# Side-chain swaps in a minibinder against a PemK/MazF family toxin

The target was a type II toxin-antitoxin system PemK/MazF family toxin from Pseudomonadaceae.

Target sequence: MPLPFYPPPGQIVVCDFEGMKAPEIVKRRPAIVISPKLRGRKGLCTVVPISTTEPHREMEHHFRLRIEPALPNPYGAQDVWVKCDMVYTVCFERLNLPWGKDGSGKRQFVNQHVSADDLQAIQRCMLAALGFGELARYL

Starting binder sequence: MLEELYEEFKGFSNSEVIMAFIALYVDGVQEVRIKGNDDDPQKVHDEFLELGFAIMKRREEAQ

All structures and effects described here came from computation, and none was measured by experiment.

## L49I and M56P

With L49I and M56P together, predicted affinity was far lower, so the starting binder remained the working design. In its third helix, Leu49 had rested against the target's Phe132 and Leu135, and Met56 against Tyr138. Neither replacement kept a steady contact, and the binder's Asn14 and His45 lost hydrogen bonds to the target backbone. Proline disrupts helices, making it a plausible culprit, though it was not tested alone.

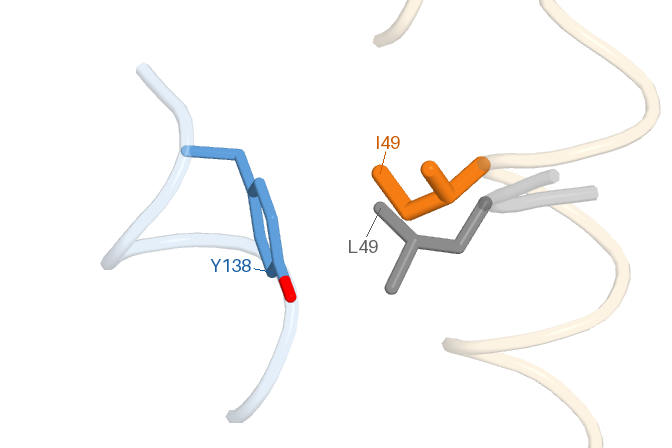
L49I with the old binder laid onto the new pose, showing the old side chain in gray, the new in orange and the target's Tyr138 in blue. Only one of the repeated predictions is pictured each time, with dashes for its possible hydrogen bonds; the text goes by what most predictions agree on, which may be fewer bonds.

## P41L

Computed binding went up with P41L, and this variant became the working design. Neither residue at this third-helix position made steady contact with the target, so contacts did not explain the gain. Leucine can supply the backbone hydrogen bond that proline lacks, and may have steadied the helix.

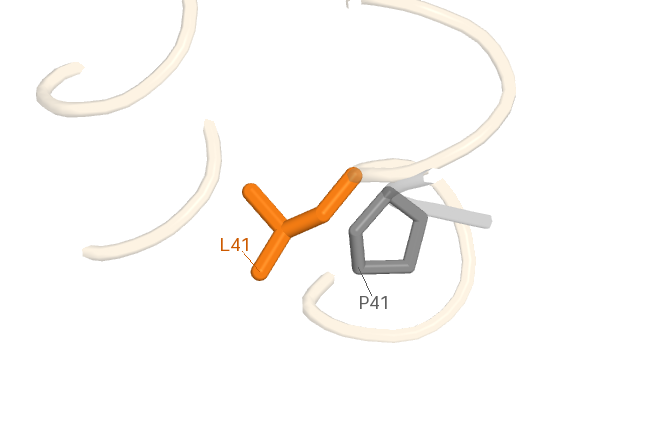
P41L, with no target residue close enough to be drawn.

## D27K

The D27K swap lowered predicted affinity and was dropped. Asp27, in the binder's second helix, had formed a salt bridge with the target's Arg41 and a hydrogen bond with Thr89. Lysine lost both and only grazed Thr89. Placing a positive charge near an arginine probably added to the cost.

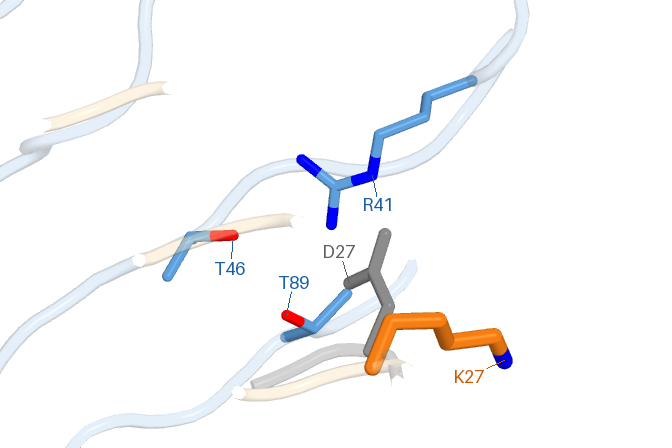
D27K with the target's Arg41, Thr46 and Thr89.

## S15A

S15A left computed binding about the same and was not kept. Serine and alanine alike, early in the second helix, only brushed the target's Gln123 and Leu139. The hydroxyl apparently contributed little in this design.

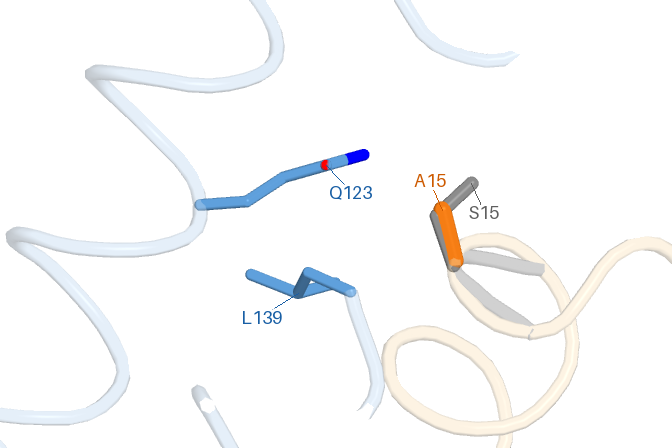
S15A with the target's Gln123 and Leu139.

## E4I and F9R

Predicted affinity fell sharply for the variant carrying E4I and F9R, which was discarded. In the first helix, Glu4 had made no steady target contact and Phe9 had only skimmed the target's Leu38. The variant could not be placed reliably on the target, so its contacts were unknown. Trading an aromatic ring for a charge may have disturbed the binder's own packing, but the swaps were not separated.

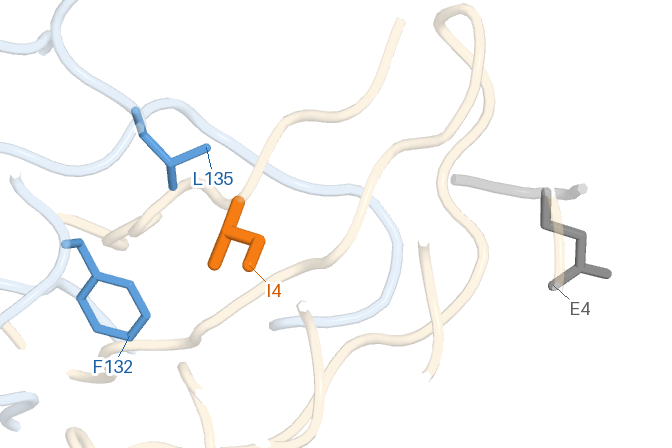
E4I with the variant laid onto the earlier design's pose, showing the target's Phe132 and Leu135.

## E16D

Computed binding hardly moved with E16D, and the working design kept Glu16. The shorter aspartate, in the second helix, settled against the target's Pro36, which glutamate had only grazed. That closer contact brought no evident benefit.

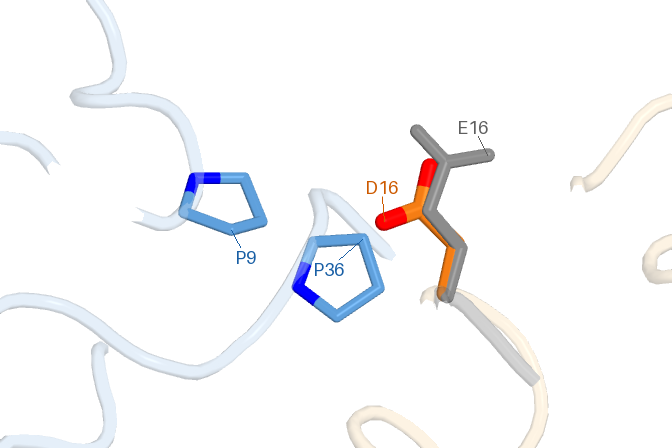
E16D with the target's Pro9 and Pro36.

## E16Q and L49E

Combining E16Q with L49E gave much the same predicted affinity, and neither was retained. Gln16 stayed at the fringe of the target's Pro36. Glu49 lay against the target's Phe132 as leucine had, although the binder's Phe48 lost touch with that ring. Glutamate's methylene groups may have offered enough nonpolar surface while letting the charge reach water.

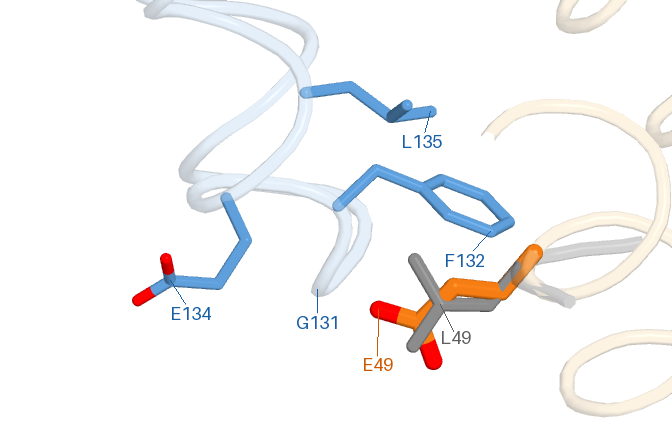
L49E with the target's Gly131, Phe132, Glu134 and Leu135.

## E8R and F53L

The pair E8R and F53L raised predicted affinity, and both entered the working design. In the first helix, Arg8 gave up glutamate's salt bridge with the target's Arg39, but kept the hydrogen bond to its backbone and the contact with Leu38. The binder's Phe9 now met Leu38 as well, while Ala20 left it. In the third helix, Leu53 held the target's Glu134 and Leu135 without reaching Tyr138 as phenylalanine had. These contacts did not readily explain the gain or assign it to either swap.

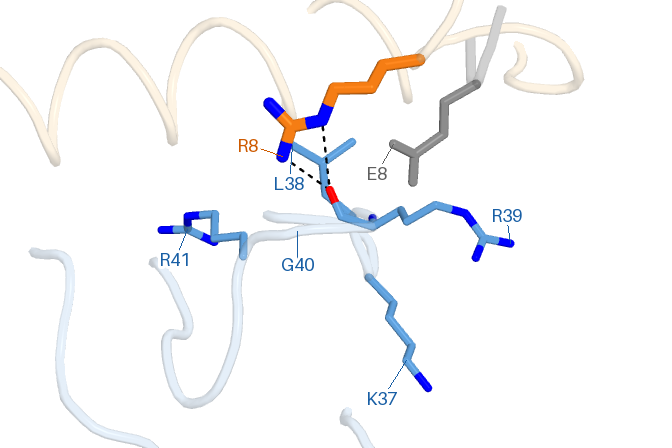
E8R with the target's loop from Lys37 to Arg41.

## R8Y and L49I

R8Y with L49I made no real difference to computed binding, so the working design stood. Tyr8 leaned on the target's Arg39 instead of Leu38 and preserved the backbone hydrogen bond, which had now survived very different side chains. Ile49 touched the target's Phe132 and Leu135. Isoleucine being tolerated here pointed to M56P as the likelier cause of the first variant's loss.

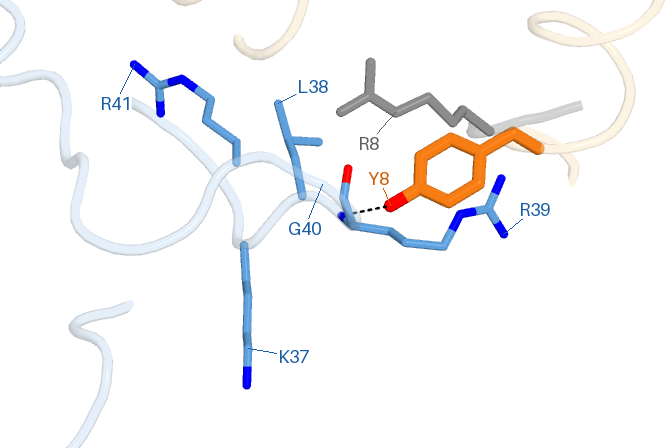
R8Y with the target's loop from Lys37 to Arg41.

## I18M and Y25F

Computed binding went down when I18M and Y25F were made together, and both were set aside. In the second helix, Ile18 had nestled among the target's Leu127, Leu135, Tyr138 and Leu139, whereas methionine missed Leu127. Phe25 still met the target's Phe132. Either a looser hydrophobic fit or the missing tyrosine hydroxyl could have been responsible.

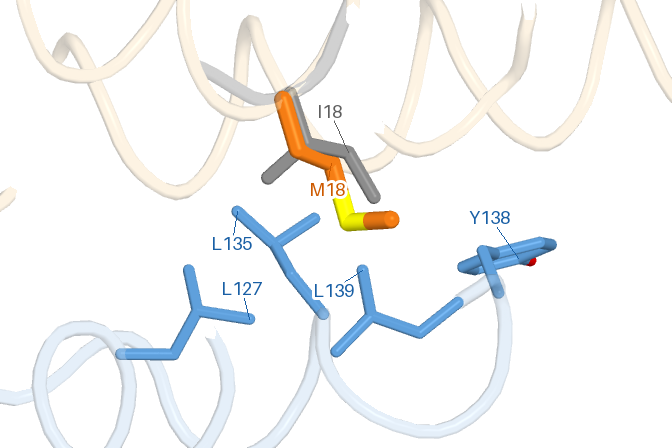
I18M with the target's Leu127, Leu135, Tyr138 and Leu139.

## I22R

Predicted affinity was much lower with I22R, which was not carried forward. Ile22, midway along the second helix, had sat against the target's Leu127 and Phe132. Arginine reached Leu130 and Phe132 but left Leu127, and the binder's His45 lost its hydrogen bond to the backbone of Gly131. Forcing a long, charged side chain into this nonpolar patch probably cost hydration and disturbed neighboring contacts.

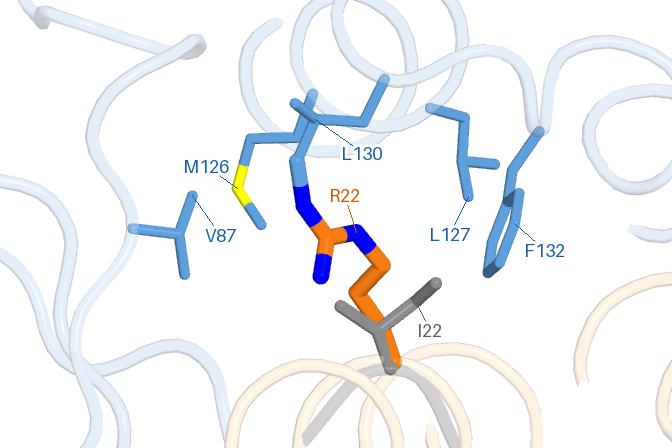
I22R with the target's Val87, Met126, Leu127, Leu130 and Phe132.

## Y25N and Q30T

Y25N and Q30T together sent computed binding steeply down and were discarded. Gln30, late in the second helix, had hydrogen-bonded to the backbone of the target's Thr89, while the shorter threonine made no steady contact. Asn25 still touched the target's Phe132, but without an aromatic face, and the binder's Val26 lost the target's Tyr88. Both new residues also favor helices less, so either may have contributed.

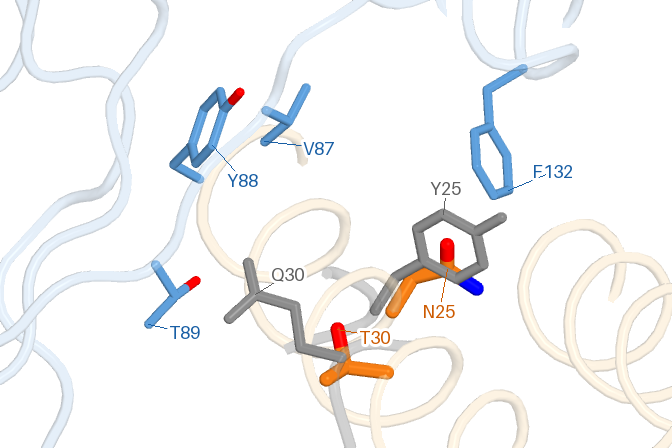
Q30T and Y25N with the target's Val87, Tyr88, Thr89 and Phe132.

## F12L

After F12L, predicted affinity was essentially unchanged, and phenylalanine stayed. From the loop between the binder's first two helices, Phe12 had covered the target's Pro36 and Leu38, but leucine only brushed Leu38. The binder's Glu16 and Ala20 picked up contacts with Pro36 and Leu38, respectively, perhaps compensating.

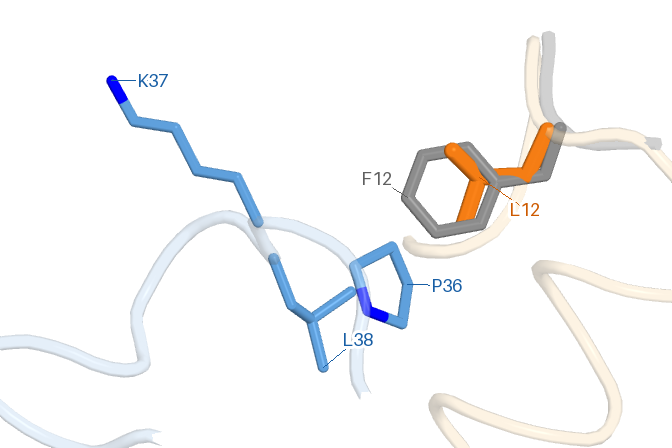
F12L with the target's Pro36, Lys37 and Leu38.

## R8E and M19S

Computed binding held level for R8E with M19S, and neither swap was adopted. Glu8 restored the salt bridge with the target's Arg39. In the second helix, Met19 had spanned the target's Ile34, Gln123, Met126 and Leu127. Serine gave up the latter two but hydrogen-bonded to Gln123 and the backbone of Ile34, and the binder's Ser15 also bonded to Gln123. Polar contacts may have replaced the lost packing, or the swaps may have offset each other.

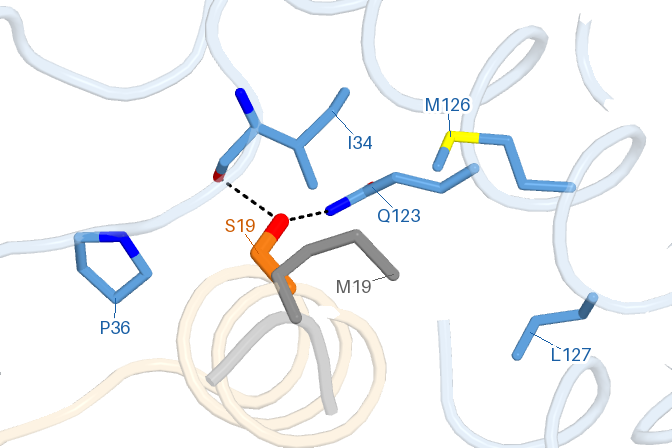
M19S with the target's Ile34, Pro36, Gln123, Met126 and Leu127.

## E61A

E61A produced no appreciable change in predicted affinity and was left out. This position near the end of the third helix had no steady target contact with either residue, so its charge seemed to matter little.

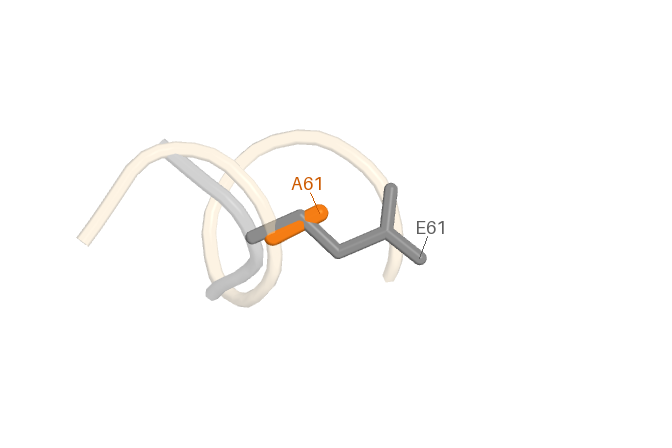
E61A, with no target residue close enough to be drawn.

## M19I and M56Y

A large drop in computed binding followed M19I and M56Y, leaving the working design as it was. Ile19 kept the target's Ile34 and Gln123 but traded Met126 and Leu127 for Ser35 and Pro36. Tyr56 met the target's Tyr138 as methionine had, yet the binder's Asn14 lost its hydrogen bond to that residue's backbone, and Arg8 and Phe9 came away from the target's Leu38. Branching at position 19 or bulk at 56 may have shifted how the binder sat.

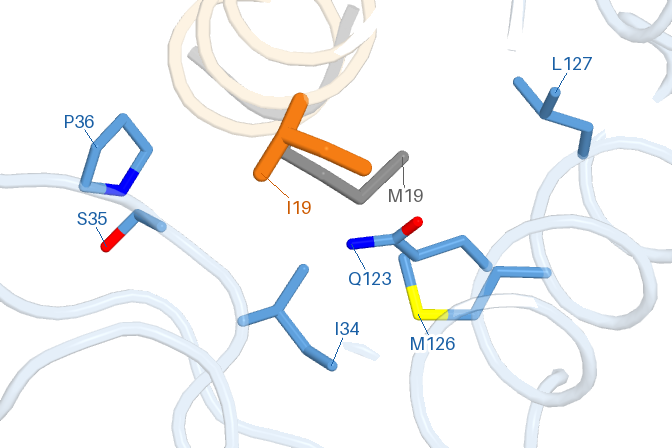
M19I with the target's Ile34, Ser35, Pro36, Gln123, Met126 and Leu127.

## Y25F and H45Q

The variant with Y25F and H45Q had lower predicted affinity and was not kept. His45, in the third helix, had hydrogen-bonded to the backbones of the target's Leu130 and Gly131 while lying against Gly131 and Phe132. Glutamine retained only the bond to Leu130, a plausible source of the loss. Phe25 again stayed on the target's Phe132, but Y25F had now appeared in two weaker predictions and could not be ruled out.

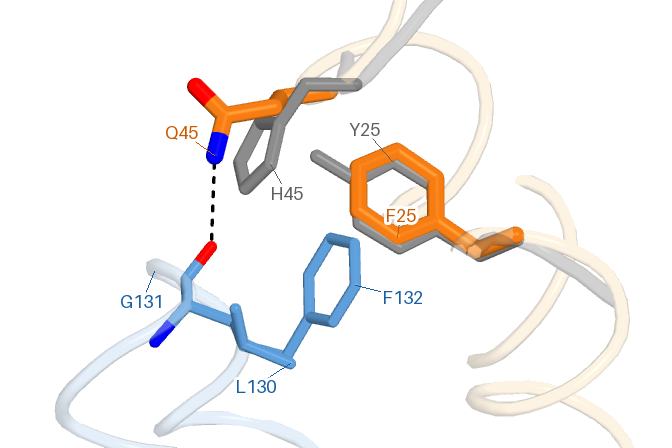
H45Q and Y25F with the target's Leu130, Gly131 and Phe132.

## M19G and D40L

Predicted affinity was higher with M19G and D40L, and both joined the working design. Gly19 only skimmed the target's Ile34, Ser35, Pro36 and Gln123, but the binder's Ser15 gained hydrogen bonds to Gln123, as it had alongside Ser19, and Ile18 now touched Gln123 too. Removing methionine may have let the second helix settle closer. Position 40, in the third helix, had no steady target contact before or after, though an indirect contribution from Leu40 remained possible.

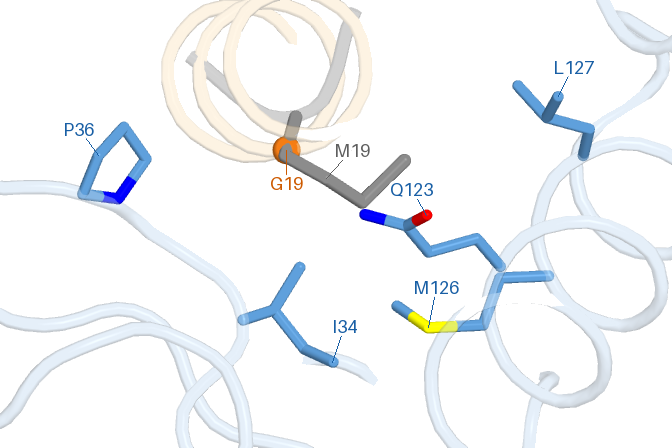
M19G with the target's Ile34, Pro36, Gln123, Met126 and Leu127.

## L49D

L49D drove computed binding far down and was dropped. Leu49 had rested on the target's Phe132, and the variant gave no trustworthy bound structure for comparison. Because glutamate had been tolerated here in an earlier pairing, charge alone was an unlikely explanation. Aspartate is shorter and less suited to helices, and may have held its charge too near the nonpolar surface.

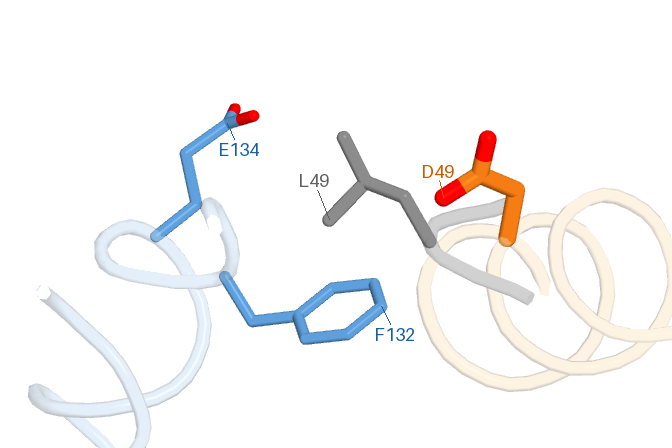
L49D with the variant laid onto the earlier design's pose, showing the target's Phe132 and Glu134.

## The resulting design

The best design carried E8R, M19G, D40L, P41L and F53L. Its predicted affinity was far higher than the starting binder's, and its interface was modelled with confidence.

Final binder sequence: MLEELYERFKGFSNSEVIGAFIALYVDGVQEVRIKGNDDLLQKVHDEFLELGLAIMKRREEAQ

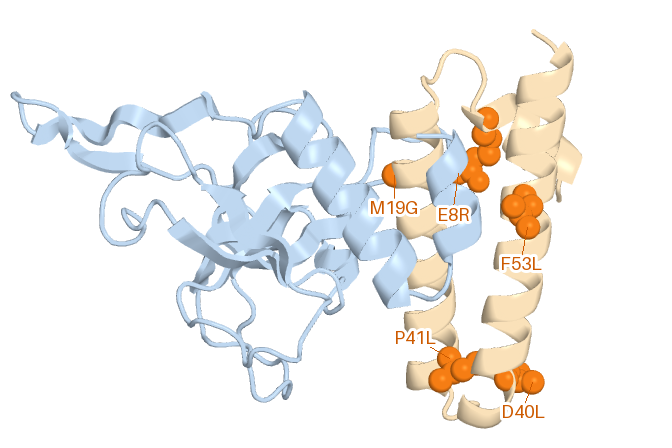
The final complex, with the target in pale blue, the binder in pale orange and side chains that differ from the start as orange spheres.

## What the predictions favored against this target

The predictions favored nonpolar cover for the target's Met126, Leu127, Phe132 and Leu135, supplied by the binder's Ile18, Phe21, Ile22, Tyr25, Phe48, Leu49 and Leu53. Position 49 also accepted isoleucine or glutamate in paired swaps. Around this patch, the models favored an acid at binder position 27 facing the target's Arg41. Paired swaps also suggested keeping the binder's Asn14, Gln30 and His45, which hydrogen-bonded to the target backbone at Tyr138, Thr89 and Leu130–Gly131, respectively.

A small residue at binder position 19 appeared to let Ser15 engage the target's Gln123, although it was never tested alone. Binder positions 8, 12 and 16, along the target's Pro36–Arg39 loop, tolerated substitution. Away from the interface, leucine was favored over proline at binder position 41.

The clearest things to avoid in the binder were arginine at 22, lysine at 27 and aspartate at 49. Proline or tyrosine at 56, isoleucine at 19, arginine at 9 and any replacement of Tyr25 were also suspect, though only on evidence from paired swaps.